User: How can a small protein grip a site that combines a strand's backbone hydrogen-bonding groups, greasy side chains and charges of both signs? My target is a bacterial thioesterase superfamily protein, and I have a 69-residue minibinder.

Target: MESFKVVRPEFLNHYGYLFGGFLLKWVDEIAWIAASRDHPGCRFVTIAMDRVEFHRSVRQGAVLRFDAIESCRGNTSLSYSVHVFADDLQTGDEEPIFTTCITFVRVDEEGRKIPLSPPGS

Starting binder: NEEFIMRFTVNGKEFVLRAYYEDGKIDLYIYDENGDEIDFPYDAEFTDDIFEYAGYVIEEFIEYYEKQQ

Predicted starting complex, target first:
Amino acid sequence: MESFKVVRPEFLNHYGYLFGGFLLKWVDEIAWIAASRDHPGCRFVTIAMDRVEFHRSVRQGAVLRFDAIESCRGNTSLSYSVHVFADDLQTGDEEPIFTTCITFVRVDEEGRKIPLSPPGS
Amino acid sequence: NEEFIMRFTVNGKEFVLRAYYEDGKIDLYIYDENGDEIDFPYDAEFTDDIFEYAGYVIEEFIEYYEKQQ
């Protein structure tokens, strides 16, 4: 699933770069949306992000492109590979700024782990 | 309380952040690759979004850790 965000002034630290907190919030939200669309009727909670690397050069006015793709499936768990790119609107060049593998578990209404649905349900 | 784990790397070294959500409060702990807690000063602005808050704290930790190099 592909998604886009504009880095607005309210998202910047005092150095004029994007706060990592907003980036992580968006990564989780976008990957969760991808998982929920790929697995209708499942309730997911995020339990982990792995291989997190922050890049510190994202300025105001950058357009971020998020690419979230299912990478792994367990009995109760689902993992997505998320790649984030910063787009330079003047040149059209892209650079990778963030990568992670985010893991969800399926839960019931009480928060207990339950198996993923069979494929095609 | 809920638990969220983030594994990240700074200069080739691995770290783990564990986040707990308890009584409307988010508690964060950072550990080295040996499982020893790293106590560092941070003043990240609290927020009720666990991923946003974790991101602020990790950003301050990376700056702190790189300064120790």

Model: All structures and binding outcomes here are computed, not measured. The binder's first strand pairs with the target backbone through I5, R7 and T9, while its helix sets F51 against target L24 and M49. Binder R7 and E52 form salt bridges with target D50 and K25, respectively. Each design builds on the best so far, the parent sequence.

User: Suppose I introduce E45Y. What happens to binding?

Model: Predicted binding increases. The glutamate in this binder loop has no lasting contact, whereas tyrosine rests against target F19, and pairing two aromatic rings plausibly explains the gain. Binder E59 also settles against target G20, while binder Y56 leaves target G21. E45Y joins the parent sequence.

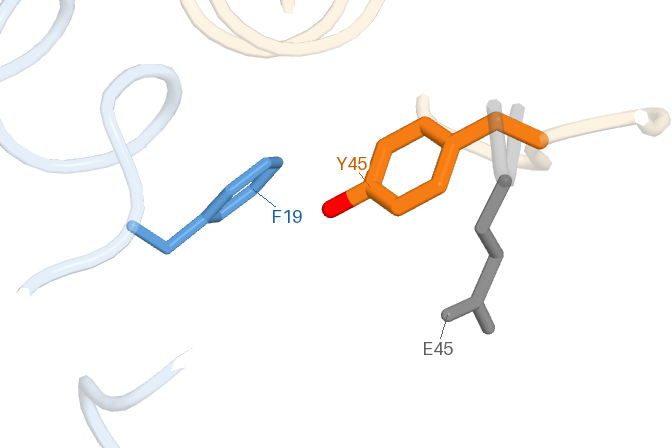
E45Y beside target F19, with the old side chain gray, the new one orange and the target blue. In every panel, a dashed line is a polar contact in that particular model; some don't hold up in repeat predictions, and the text doesn't count them.

User: Does the E52V variant hold onto the target as well as before?

Model: No, it is predicted to hold on less well. The helix glutamate touches target G21 and F22 and pairs with the charge of K25. Valine only leans on K25. Although binder D49 picks up a salt bridge to that lysine, a polar side chain seems to suit position 52 better. E52 stays.

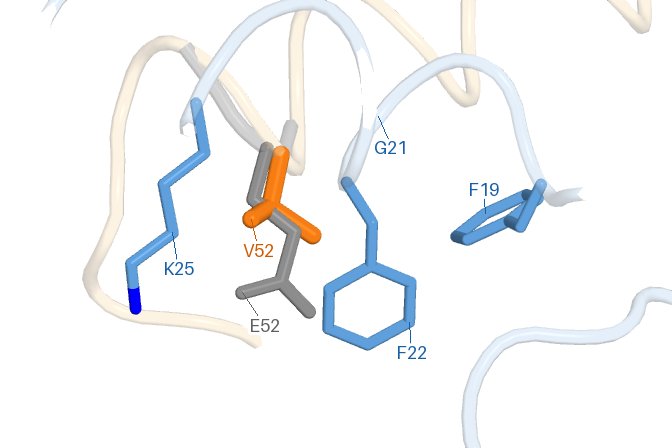
E52V with target F19, G21, F22 and K25.

User: Is the binder worse than the parent sequence after Y56T and E59G?

Model: Yes, its modelled binding is far worse, so both helix swaps are dropped. Threonine gives up tyrosine's contact with target F19 and just grazes G21. Glycine loses glutamate's contacts with target F19 and G20, including a hydrogen bond to the G20 backbone, and binder E63 loses its bond to target Y15. Uncovering this patch probably hurts, and glycine may also loosen the helix, but the two swaps' effects cannot be separated.

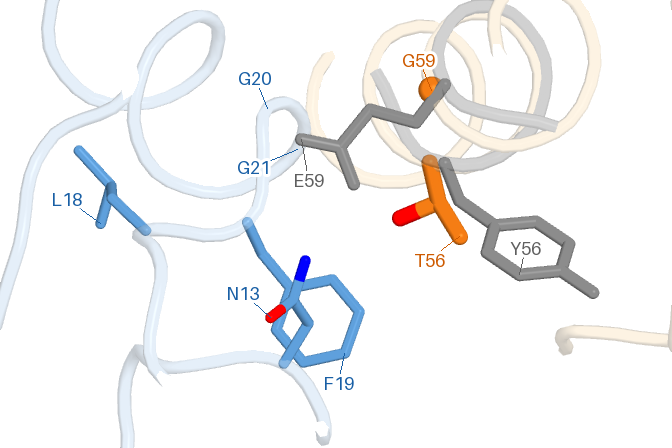
Y56T and E59G near target F19, G20 and G21.

User: What happens if I introduce E2Q and D49N?

Model: Computed binding increases. On the binder's first strand, Q2 brushes target T46, where glutamate had no stable contact. Binder loop residue 49 lies against target K25 both before and after. Each swap removes a negative charge, but the contacts do not explain the gain or show which matters. Both carry forward.

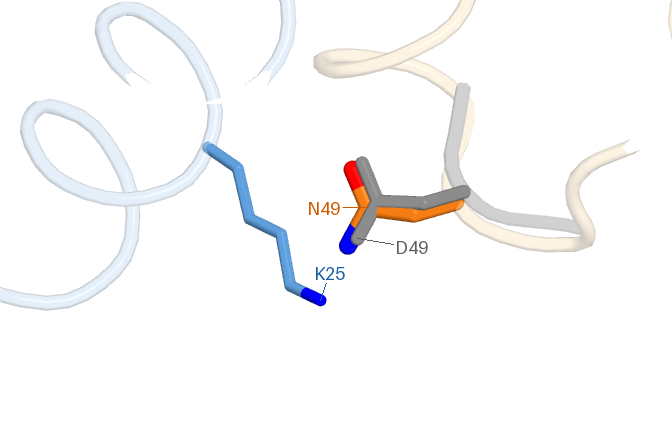
D49N beside target K25.

User: With M6L and Y29F, does it still hold on as well?

Model: Yes, about as well, by prediction. Leucine on the first strand keeps methionine's contacts with target M49 and V52 but no longer reaches L24, so a shorter hydrophobic side chain appears adequate. Binder position 29, on the third strand, makes no persistent contact either way. The parent sequence is unchanged.

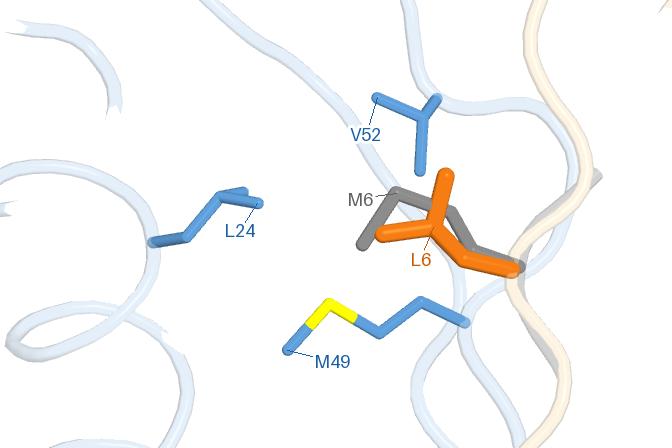
M6L among target L24, M49 and V52.

User: Is it a worse binder after E59D?

Model: No, it is expected to bind about the same. The shorter aspartate stops nestling against target F19 and G20 but still hydrogen-bonds to the G20 backbone. That suggests the bond matters more than the extra surface at this helix position. With nothing gained, E59 remains.

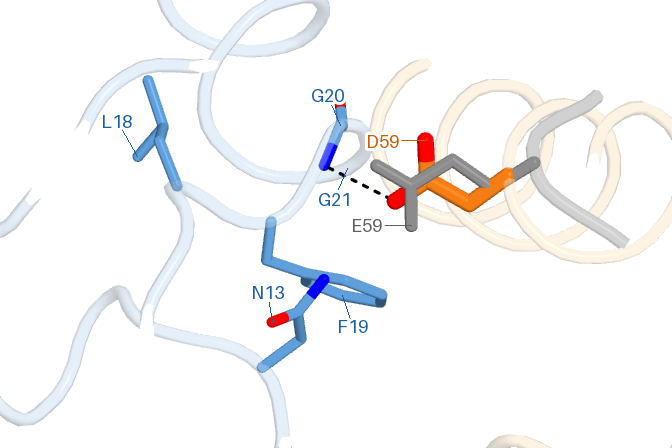
E59D near target F19, G20 and G21.

User: Say I introduce R7V and G55N. What happens to binding?

Model: Predicted binding falls sharply, and the binder cannot be placed reliably, so its new contacts are unknown. In the parent sequence, R7 pairs with the backbone of target M49, R51 and V52 and forms a salt bridge with D50. Binder G55, in the helix, skims target G20, G21 and L24. Valine removes the charge and asparagine may crowd a tight space; either could be responsible. Neither is kept.

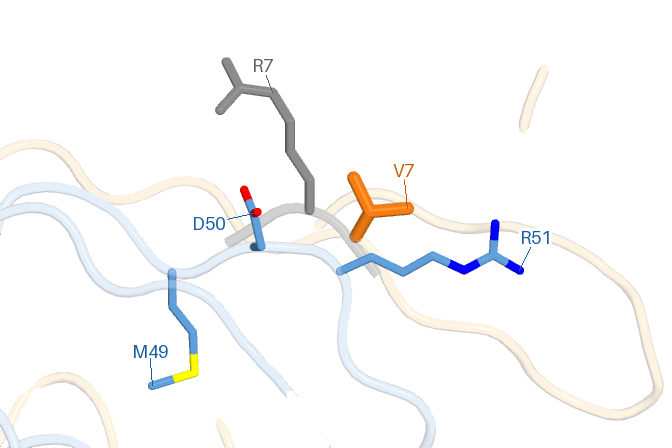
R7V with target M49, D50 and R51.

User: Does the design with F8L and E52F hold on as well as before?

Model: No, its modelled hold is weaker, and it is set aside. Leucine on the first strand preserves the contact with target V52. Binder F52 spreads over target F19, G21, F22 and K25, but the salt bridge disappears and binder Y45 loses target F19. This echoes E52V in suggesting that a greasy residue is a poor partner for the lysine, though F8L may contribute.

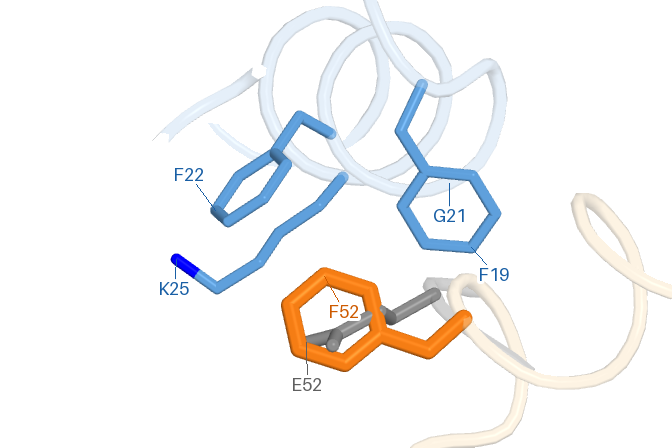
E52F with target F19, G21, F22 and K25.

User: Do F51I and E52Q leave it worse than the parent sequence?

Model: No, computed binding is about the same. In the helix, isoleucine retains target L24, D28 and T46 but loses M49, while glutamine touches target G21 and K25 without a salt bridge. Binder Y45 leaves target F19, though new contacts, including binder I62 with target F54, may compensate. The salt bridge thus looks dispensable in this combination, where position 52 stays polar. The parent sequence stands.

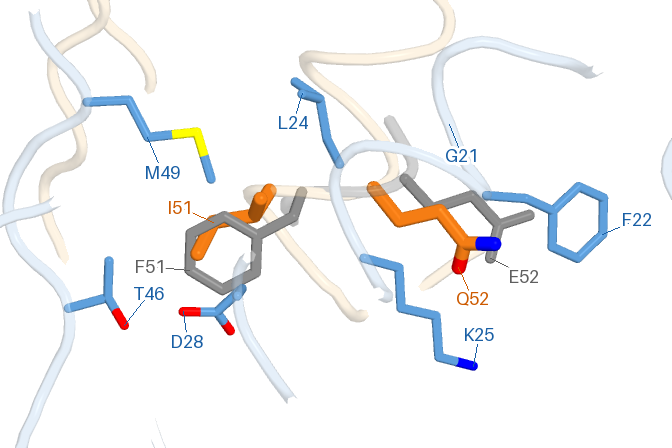
F51I and E52Q with target G21, L24, K25, D28, T46 and M49.

User: What does introducing Q2N and Y45I do to binding?

Model: It decreases in the prediction. The shorter asparagine loses the light touch on target T46, and isoleucine in the loop fails to keep tyrosine's contact with target F19. Given the E45Y result, the missing ring is a likely cause, although this design does not isolate it. Both swaps are discarded.

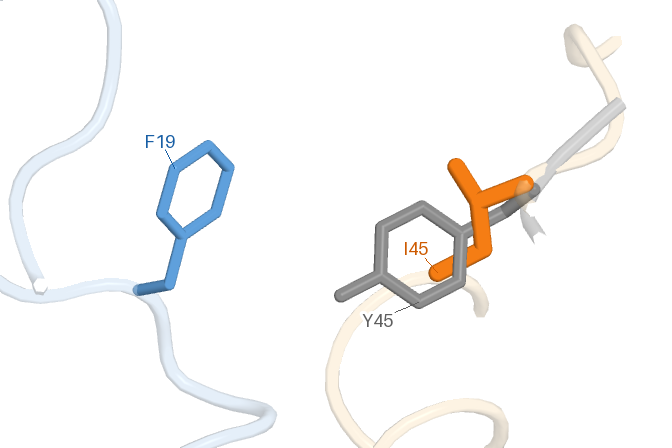
Y45I beside target F19.

User: Does a variant with R7L and Y45R keep its hold?

Model: No, it is expected to hold less well. Leucine maintains the strand's backbone bonds and still touches target D50, but cannot pair with its charge. Binder R45 still meets target F19, though without an aromatic ring, and binder I58 loses target F54. Any of these changes could cost binding, and R7 and Y45 stay.

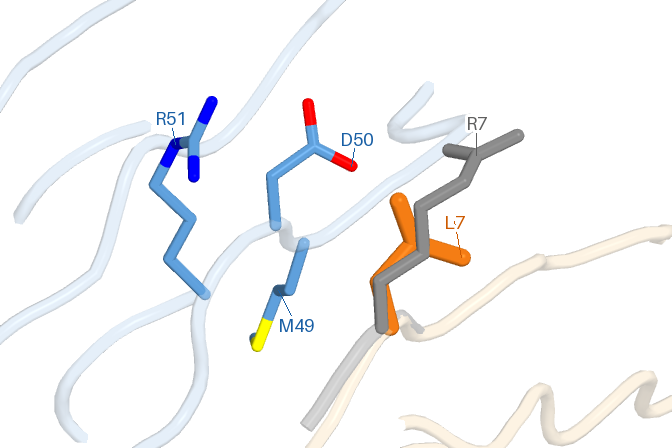
R7L with target M49, D50 and R51.

User: Is the binder worse after F4Y and Y56W?

Model: Yes, it is predicted to bind worse. On the first strand, tyrosine keeps target I47 and adds T46. On the helix, tryptophan meets target F19 as its predecessor does. Both side chains grow, but the contacts offer no clear reason for the decline. Neither swap carries forward.

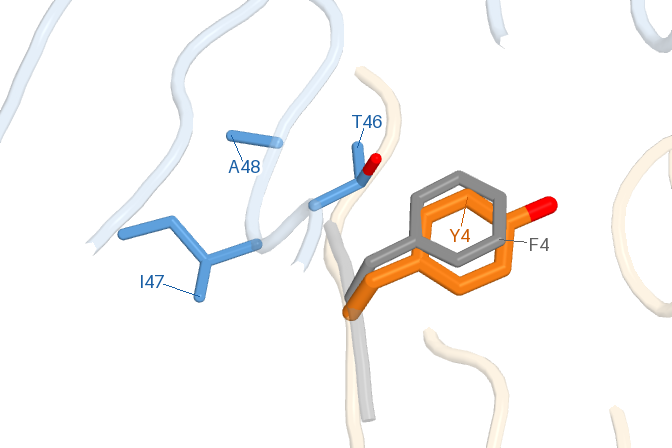
F4Y beside target T46, I47 and A48.

User: Suppose I make I5E and F51W. How does binding respond?

Model: Modelled binding drops steeply, so the parent sequence stays. Glutamate preserves the strand's backbone bonds to target I47 and M49 but brings a negative charge close to target D50. Tryptophan keeps phenylalanine's partners, adds target K25 and hydrogen-bonds to D28, while binder I58 loses target F54. Charge repulsion, extra bulk on the helix, or both may outweigh the added contacts.

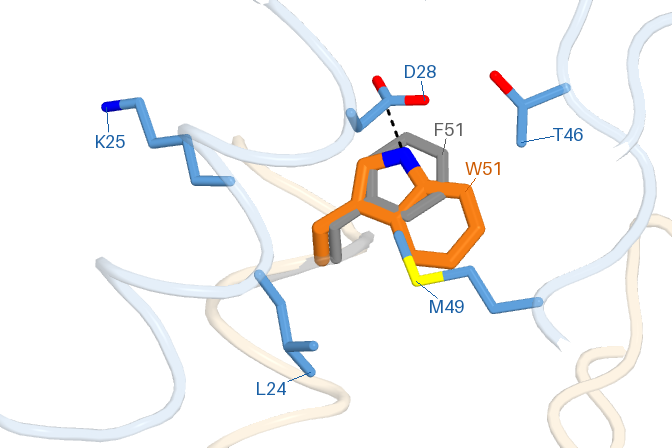
F51W among target L24, K25, D28, T46 and M49.

User: With F4I and I62K, does it hold on as well as before?

Model: Yes, and even better, according to the prediction. Isoleucine on the first strand only grazes target T46 and I47, where phenylalanine lies against I47. Binder helix position 62 has no sustained contact before or after. Binder M6 and I58 lose target V52 and F54, respectively, so the contacts do not account for the improvement. Both swaps enter the parent sequence, with their separate effects unknown.

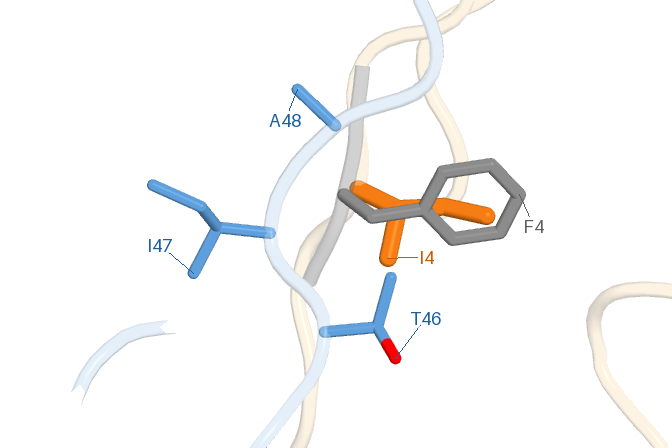
F4I beside target T46, I47 and A48.

User: Is it a worse binder after I5A?

Model: No, predicted binding is about level. Alanine makes the same backbone hydrogen bonds to target I47 and M49, suggesting that this strand position works mainly through its main chain. The parent sequence keeps I5.

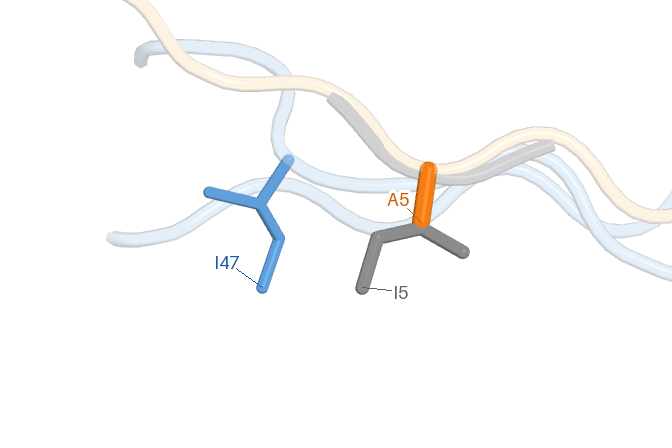
I5A beside target I47.

User: What happens to binding if I introduce I5P?

Model: Computed binding decreases. Proline touches target A48 and keeps the backbone bond to M49, but the bond to I47 is gone, and binder M6 loses target L24. Proline has no backbone NH to donate, which probably explains why it weakens a strand pairing that tolerates alanine. It is not adopted.

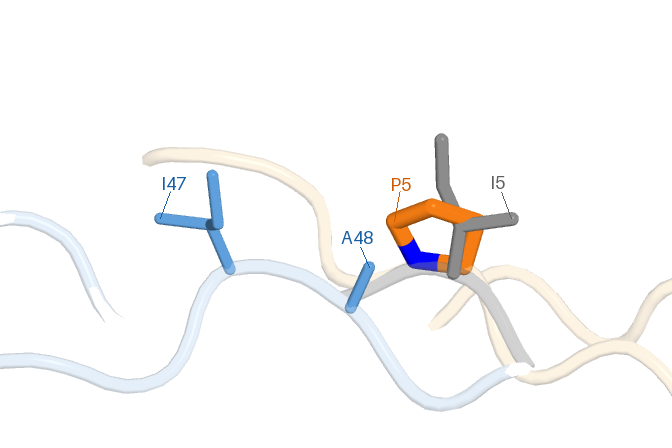
I5P beside target I47 and A48.

User: Which design is best overall?

Model: It is the one carrying E2Q, F4I, E45Y, D49N and I62K. Its predicted binding is far better than the starting binder's, and its interface is modelled with confidence.

Final sequence: NQEIIMRFTVNGKEFVLRAYYEDGKIDLYIYDENGDEIDFPYDAYFTDNIFEYAGYVIEEFKEYYEKQQ

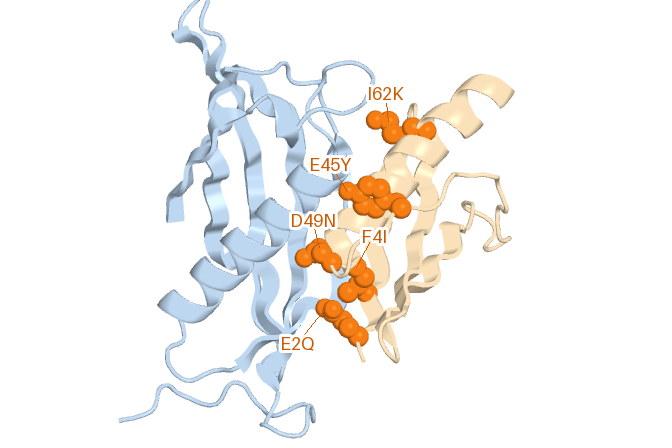
The whole final complex, with the target pale blue, the binder pale orange and side chains that differ from the start as orange spheres.

User: What does this target want from a binder?

Model: The predictions favor a strand whose positions 5 and 7 pair with the backbone of target I47, M49, R51 and V52. Binder position 5 accepts isoleucine or alanine, and arginine at 7 complements target D50. Hydrophobic residues at binder positions 6, 8 and 51 cover target L24, M49 and V52. Around target F19, they favor binder tyrosines at 45 and 56, with glutamate or aspartate at 59 bonding to the target's G20 backbone. Binder position 52 appears to need a polar partner for target K25.

They disfavor proline at binder position 5 and greasy residues at 52. Less certainly, because the swaps come in pairs, they also argue against an acid near target D50, losing binder R7, enlarging binder G55 or F51, and trimming binder positions 56 and 59 together. Extra contacts alone do not reliably improve predicted binding.